# Nanobody variants against the UPF0250 protein ENK20_04230

The target is ENK20_04230, a UPF0250 protein from Gammaproteobacteria, and the sequence used may be one domain of it. The site spans exposed strands, a neighbouring helix and loop, and the N-terminal segment. All structures and binding effects described here are computed rather than measured.

Target: MAGDRLELPGIEFPCDFAVKAIGPAGGGLEGEVVAVVRRHAPDLGEGAVRTRPSAGGRYLAVTVRLRARSREQLERIYRELHALESVLMVL

Starting nanobody (VHH): QVQLVESGGGLVQAGDSLRVSCAGSGFTFSSYIMGWFRQAPGKEREFVASIFPDGDAFYADSVRGRFTISRDNAESMMYLQMNSLKPEDTAVYYCAASTRRKIIGYYSGYYDYWGQGTQVTVSS

Here is the predicted structure of the unmutated complex.
């Protein structure tokens, strides 16, 4: 399905940005998410990755902080994260 | 035929709370990812929050900590509790439903059904 473009009004590049991917807990989600983001932003810093269970505990939210260089870079990251079989939602 | 109907919008003062509701019909409400979007005059529609069938919720950073999305699957209702309202929250708030198992939350194209919207106005 074709989605809308990334709708983040007011953003100026480069900027510090946090991408979040959500999927089932217990399935290796963090590693898959980090691999996607690092492919597009290879300069991830120490402590760039944070993982938190959802309030109900059924999902894991993996947050990756990056220095975003362009809207196109973020859109590629979002598309590739969404394509991961284990990912249910990208923010 | 799928229908989503919002209600509960109104005029409030900065700092007030307001609860908007969405009634769903014509589909198996409990199976859908539901969401709220908003659109201020002259601006693009923006994601506010989404809620999975099991009740787990996700929020745009601009509303995290102030807004709470919830659902009552037995009554086919979704709610958005908006606390500590600010003038910048002024917008038409839209209920949306997705038939997908997975979404990109900021991308409104992932939501297949939409309500007509309810106006929320926050005066300073």
């Amino acid at each position: 399905m074709a989605g809308d473009r990334l709708e983040l009004p007011g953003i100026e590049f480069p900027c510090d940005f946090a991408v979040k991917a959500i999927g089932p807990a217990g399935g290796g989600l963090e590693g898959e998410v980090v691999a996607v983001v690092r492919r597009h932003a290879p300069d991830l810093g120490e402590g760039a990755v944070r993982t938190r269970p959802s309030a109900g505990g059924r999902y894991l939210a993996v947050t990756v902080r990056l220095r975003a260089r362009s809207r196109e870079q973020l859109e590629r990251i979002y598309r590739e994260l969404h394509a991961l079989e284990s990912v249910l939602m990208v923010l | 035929q799928v229908q989503l109907v919002e209600s509960g919008g109104g005029l409030v003062q900065a700092g007030d709370s307001l609860r908007v509701s969405c009634a769903g019909s014509g589909f198996t409400f409990s199976s859908y990812i539901m969401g709220w979007f908003r659109q201020a005059p002259g601006k693009e529609r923006e994601f506010v929050a989404s809620i999975f069938p099991d009740g787990d919720a996700f929020y745009a950073d601009s509303v995290r900590g102030r807004f709470t999305i919830s659902r009552d699957n037995a009554e086919s209702m979704m709610y958005l509790q908006m606390n500590s309202l600010k003038p910048e929250d002024t917008a038409v708030y839209y209920c949306a439903a997705s038939t997908r198992r997975k979404i990109i939350g900021y991308y409104s194209g992932y939501y297949d059904y939409w309500g007509q919207g309810t106006q929320v106005t926050v005066s300073s």

Numbering is sequential along each chain. At the start, binder CDR2 lies against target R58 and Y59, while CDR3 runs along target L88 to L91 and reaches Y78 and H82. Each variant is made from and compared with the parent, the best design so far.

1. I103->W, in CDR3, is predicted to improve affinity. I103 touches target M89 and forms backbone hydrogen bonds with target L88 and V90, whereas W103 holds no persistent contact in this model. Binder Y107 also loses target L6. The contacts do not explain the gain. This variant becomes the parent.

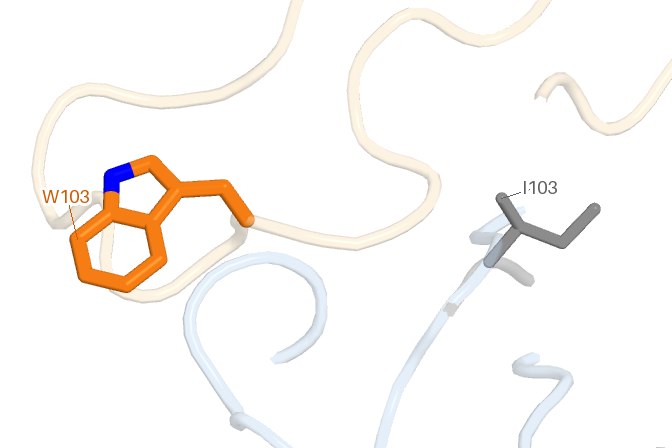
I103->W, with the old binder overlaid on the new pose and no target residue near enough to draw; close-ups show old side chains gray, new ones orange and target residues blue. The close-ups each come from a single predicted structure, whose polar contacts are dashed; the description keeps to bonds found in a majority of the models.

2. With P53->W in CDR2, the complex is likely looser than the parent's. P53 has no lasting target contact, and the tryptophan only grazes target Y59. Proline restricts the backbone, so its value may lie in shaping the loop. The parent is retained.

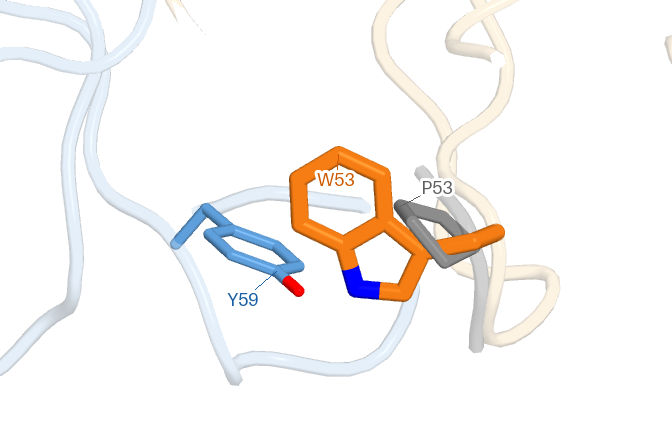
P53->W with target Y59.

3. A binder carrying F52->L in CDR2 is expected to fall far short of the parent. F52 rests against target I22, Y59 and L88, but leucine keeps only Y59. The binder repositions, and its D54 loses both packing and a hydrogen bond with Y59. The broad ring probably fills this hydrophobic patch better than leucine can. The mutation is dropped.

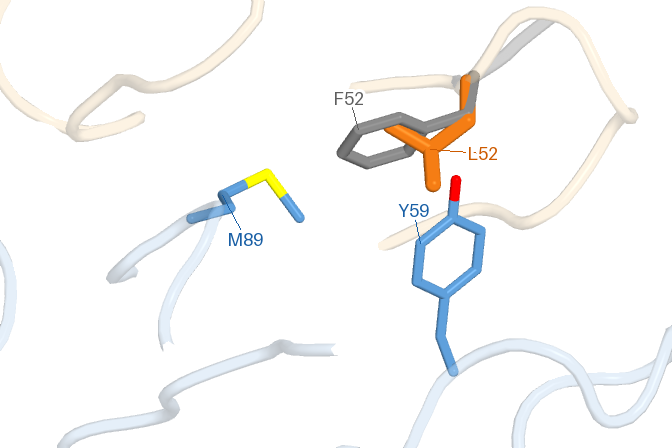
F52->L with target Y59 and M89, the old binder overlaid on the new pose.

4. I33->S, in CDR1, raises predicted affinity. I33 touches target M89, while serine makes no sustained contact. As the binder resettles, its Y107 gains target M89 and L91, its Y110 gains M89, and its framework residue F47 leaves L91. The smaller side chain may make room for the CDR3 rings on this hydrophobic strand. S33 joins W103 in the parent.

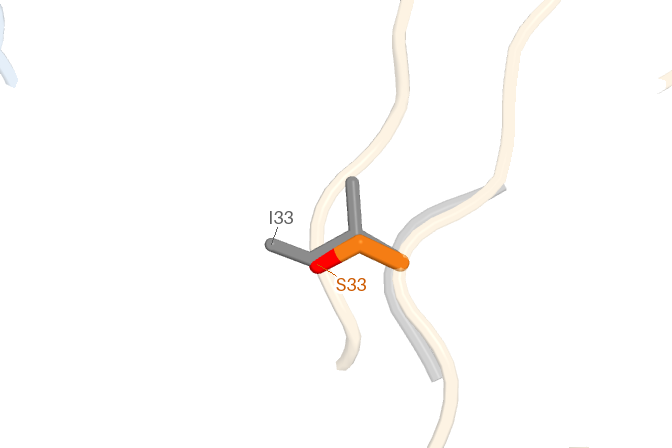
I33->S, with the old binder overlaid on the new pose and no target residue near enough to draw.

5. P53->W, now on the S33 parent, likely gives a much looser complex. Tryptophan again merely brushes target Y59, where proline has no regular contact. The binder moves, breaking the salt bridge from its D56 to target R58 and separating its Y107 from target M89. These losses fit a structural role for the proline, which stays.

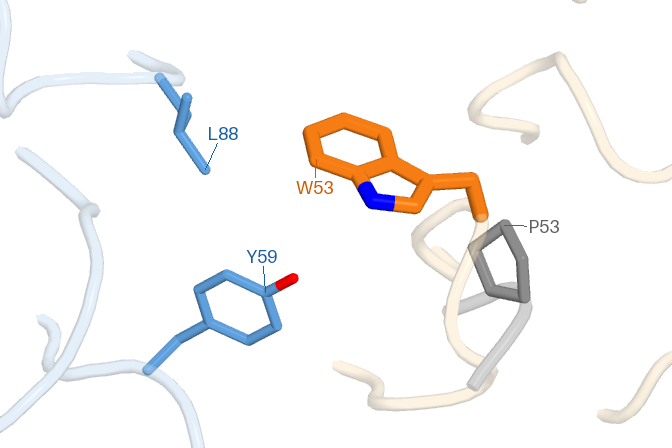
P53->W with target Y59 and L88.

6. With Y106->R in CDR3, the binder is predicted to underperform the parent by a wide margin. Y106 lightly touches target E7, L8 and L91. Arginine lies against target L6, F17 and Y78, hydrogen bonds to Y78 and pairs its backbone with that of E7, while binder Y107 loses target M89 and L91. Placing a charge among largely nonpolar groups may cost more than the new bonds repay. The parent stands.

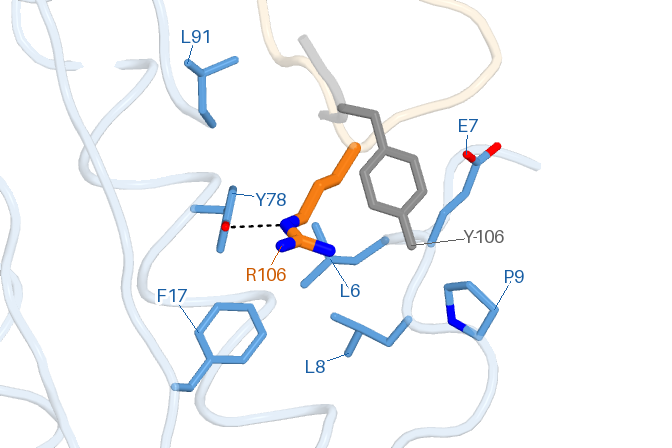
Y106->R with target L6, E7, L8, F17, Y78 and L91.

7. Y106->W and Y110->F, both in CDR3, together improve predicted affinity. In place of tyrosine's light contacts, W106 lies against target D4, R5 and L8, and its backbone hydrogen bonds to D4. F110 keeps the contact with target M89 that Y110 makes. The larger indole may hold the N-terminal segment better, and phenylalanine may suit methionine, but neither mutation can be credited separately. Both enter the parent.

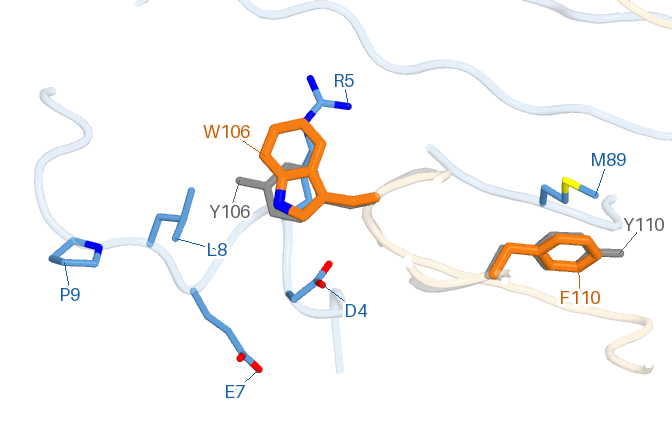
Y106->W and Y110->F with target D4, R5, L8 and M89.

8. With D54->N in CDR2 and W106->R in CDR3, the complex is likely far looser. D54 forms a salt bridge with target R58 and a hydrogen bond with target Y59, but asparagine only skims them. R106 trades target D4, R5 and L8 for L6, Y78 and L91. The binder shifts, and its D56 loses hydrogen bonds to the backbone of target A55, G57 and R58. Either mutation could be responsible, and neither is kept.

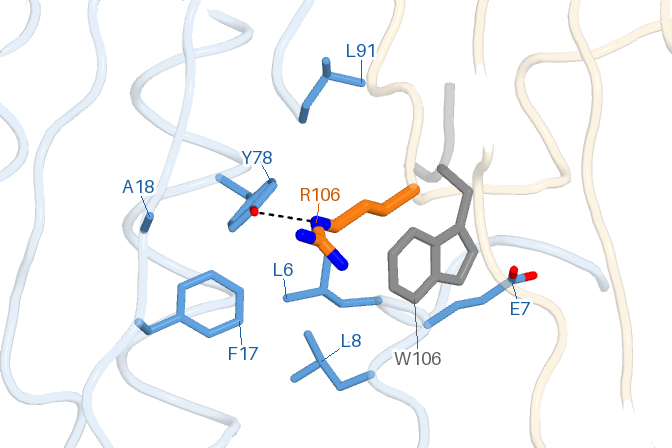
W106->R with target L6, F17, Y78 and L91.

9. Carrying W106->R alone, the binder is expected to trail the parent badly. Arginine gives up tryptophan's hold on target D4, R5 and L8 and settles among L6, F17, Y78 and L91, with hydrogen bonds to E7 and Y78. Binder Y107 again loses target M89. As in variant 6, the position seems to prefer an aromatic ring to a positive charge. W106 stays.

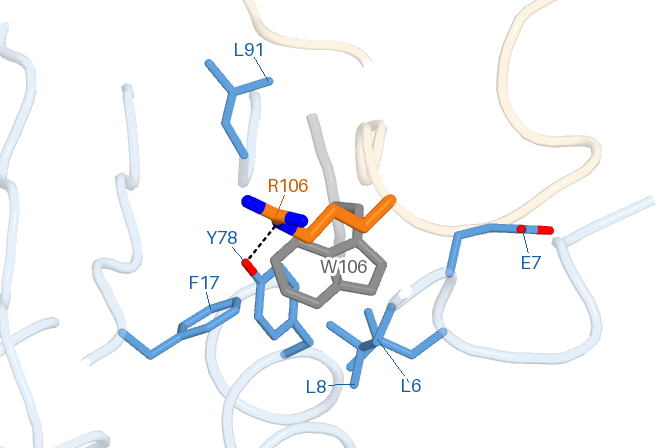
W106->R with target L6, E7, F17, Y78 and L91, the old binder overlaid on the new pose.

10. P53->W and F58->D, both in CDR2, sharply weaken predicted affinity. W53 adds only a glancing contact with target Y59. F58 covers target I22, S54, Y59, L60 and A61, whereas aspartate touches only L91 in an altered pose, and binder D54 loses its salt bridge to target R58. A carboxylate seems ill suited to that mostly nonpolar surface, but P53->W is already unfavorable alone, so the share due to F58->D is unknown. Both are discarded.

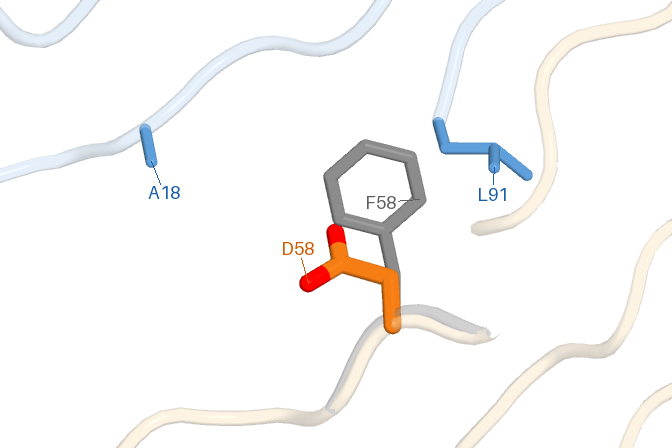
F58->D with target A18 and L91.

11. The complex bearing I104->L in CDR3 is likely much looser than the parent's. Both isomers touch target Y78 and H82, but leucine exchanges target A2 for L6. Binder W106 leaves target D4 and R5 for E7 and P9. Isoleucine's branching near the backbone may help seat the target's N-terminal segment against CDR3. I104 is retained.

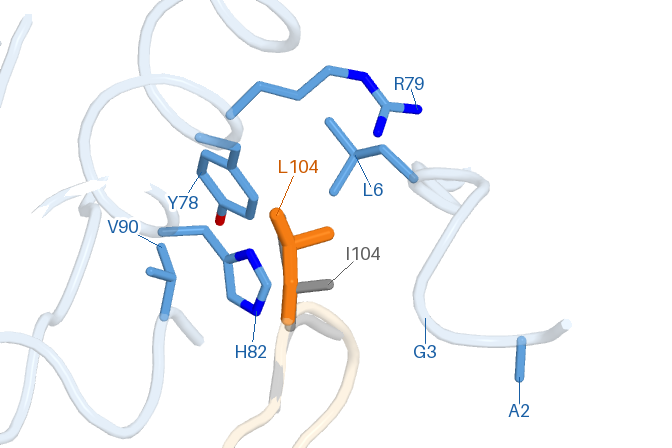
I104->L with target A2, L6, Y78 and H82.

12. With P53->W on the parent containing W106 and F110, the binder is predicted to bind far more weakly. Unlike proline, tryptophan reaches target Y59 and L88, though only faintly. The binder reorients, its I104 losing target A2 and its W106 losing target D4 and R5. A change in CDR2 thus appears to disturb CDR3 as well. The parent is unchanged.

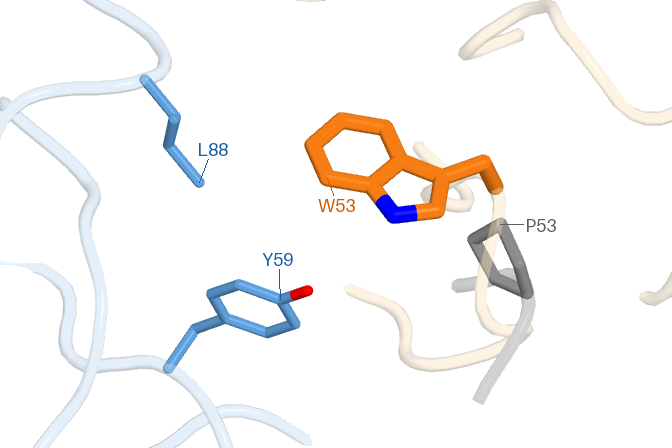
P53->W with target Y59 and L88.

13. D54->N alone, in CDR2, greatly lowers predicted affinity. The salt bridge to target R58 and the hydrogen bond to target Y59 give way to marginal contacts. The binder is displaced, and its D56 loses backbone partners in the target loop. Asparagine is close to aspartate in size, which points to the negative charge as the important feature. D54 stays.

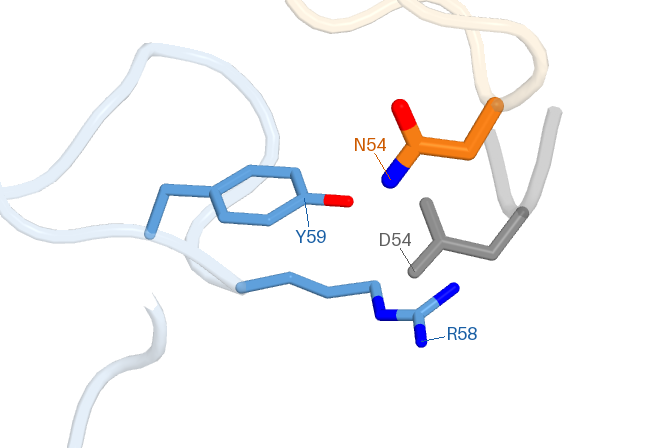
D54->N with target R58 and Y59.

14. D54->Q likewise gives a complex that is likely far looser. Glutamine keeps the packing and the backbone hydrogen bond to target R58, but loses the salt bridge and the contact with target Y59. In the new pose, binder D56 and A57 lose hydrogen bonds to the backbone of target A55. A longer neutral amide apparently cannot replace the carboxylate either, and it is not adopted.

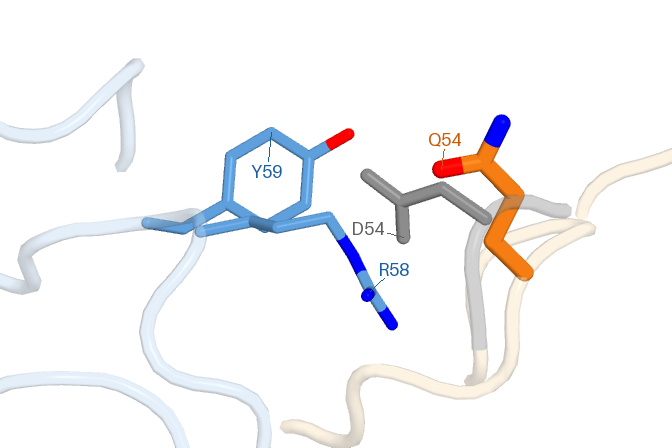
D54->Q with target R58 and Y59.

15. With G55->Q in CDR2, the binder is expected to lag well behind the parent. Glycine just reaches target R58, and glutamine has no stable contact. The binder moves, and its I104 and W106 lose target A2, D4 and R5. Glycine may permit a turn between binder D54 and D56 that other residues strain to adopt. G55 is kept.

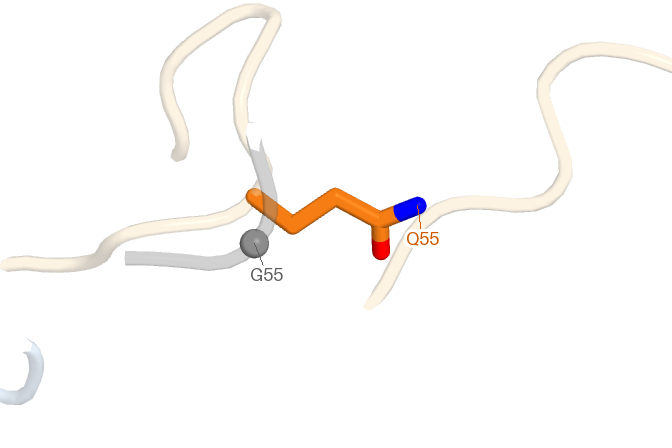
G55->Q, with no target residue near enough to draw.

16. F52->P, in CDR2, is predicted to weaken affinity severely. F52 lies against target Y59 in the parent, but the variant cannot be placed reliably on the target, so its contacts are unknown. Proline removes both the aromatic ring and a backbone NH, and may distort the loop. The parent stands.

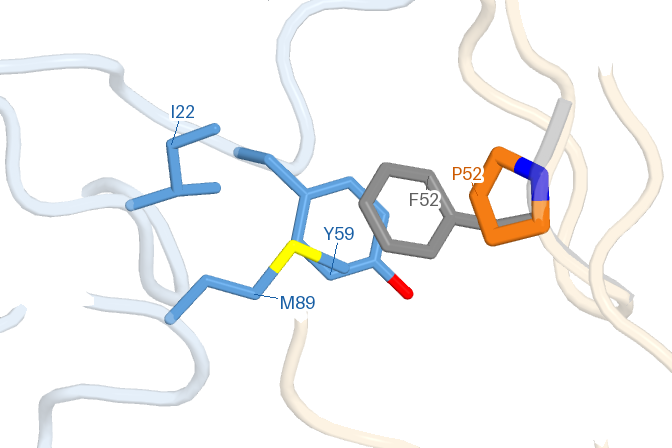
F52->P with target I22, Y59 and M89, the variant overlaid on the earlier design's pose.

17. With F58->D in CDR2 and F110->Y in CDR3, the complex is likely much looser. D58 keeps target I22 and forms a salt bridge with target K20, but gives up the rest of the ring's footprint. Y110 touches target H82 instead of M89, and the repositioned binder loses its W106 contacts with target D4 and R5. The salt bridge apparently fails to offset the lost packing, although the two mutations cannot be separated. Neither is carried forward.

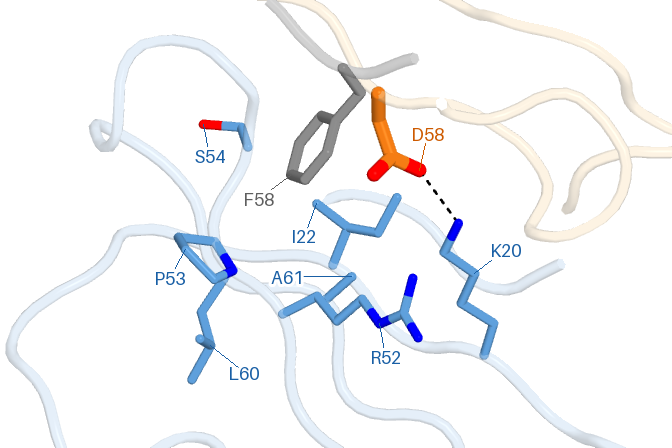
F58->D with target K20, I22, S54, L60 and A61.

18. A binder with G105->Q in CDR3 is predicted to be far weaker than the parent. Glutamine preserves glycine's backbone hydrogen bond with target V90 and adds contact with target L91. However, the flanking binder residues I104 and W106 lose target A2, D4 and R5. A side chain here may crowd the N-terminal segment or restrict the loop. Glycine is retained.

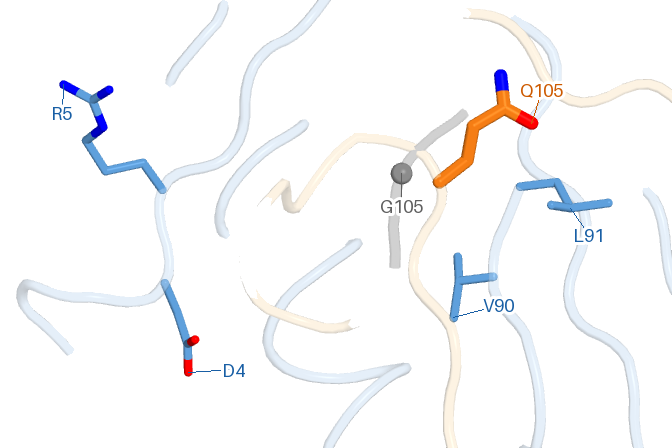
G105->Q with target D4, R5, V90 and L91.

The best design overall is variant 7, which carries I33->S, I103->W, Y106->W and Y110->F. It is predicted to bind far better than the starting nanobody, and its interface is modelled with confidence. In this model, W103 does form backbone hydrogen bonds with target L88 and V90.

Final design: QVQLVESGGGLVQAGDSLRVSCAGSGFTFSSYSMGWFRQAPGKEREFVASIFPDGDAFYADSVRGRFTISRDNAESMMYLQMNSLKPEDTAVYYCAASTRRKWIGWYSGFYDYWGQGTQVTVSS

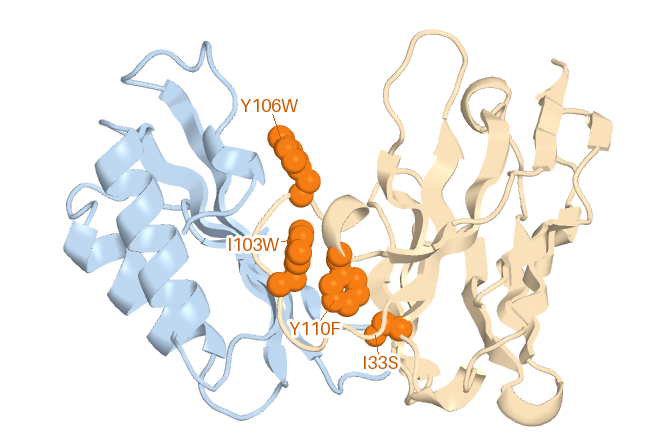
The final complex, with the target pale blue, the binder pale orange and side chains that differ from the start as orange spheres.

Against this target, the predictions favor an acidic, aromatic CDR2. Binder D54 and D56 pair with target R58, F52 meets target Y59, and F58 covers the strand surface around target I22 and A61. Binder P53 and G55 make little contact but appear to shape this loop.

In CDR3, the predictions favor backbone pairing of W103 and G105 with the target strand at L88 and V90, and isoleucine at 104 against target Y78 and H82. Binder K102 hydrogen bonds to the target backbone nearby. Aromatic side chains suit binder positions 106, 107 and 110, facing the target's N-terminal segment, M89 and L91, and a small residue at binder 33 seems to leave them room.

The binder changes to avoid are neutral amides at 54, leucine or proline at 52, tryptophan at 53, leucine at 104, arginine at 106 and glutamine in place of either G55 or G105. Aspartate at 58 is also suspect, though it is never tested alone. Added contacts do not by themselves improve predicted binding, and variants that loosen the hold on target R58 or the N-terminal segment tend to fare poorly despite gains elsewhere.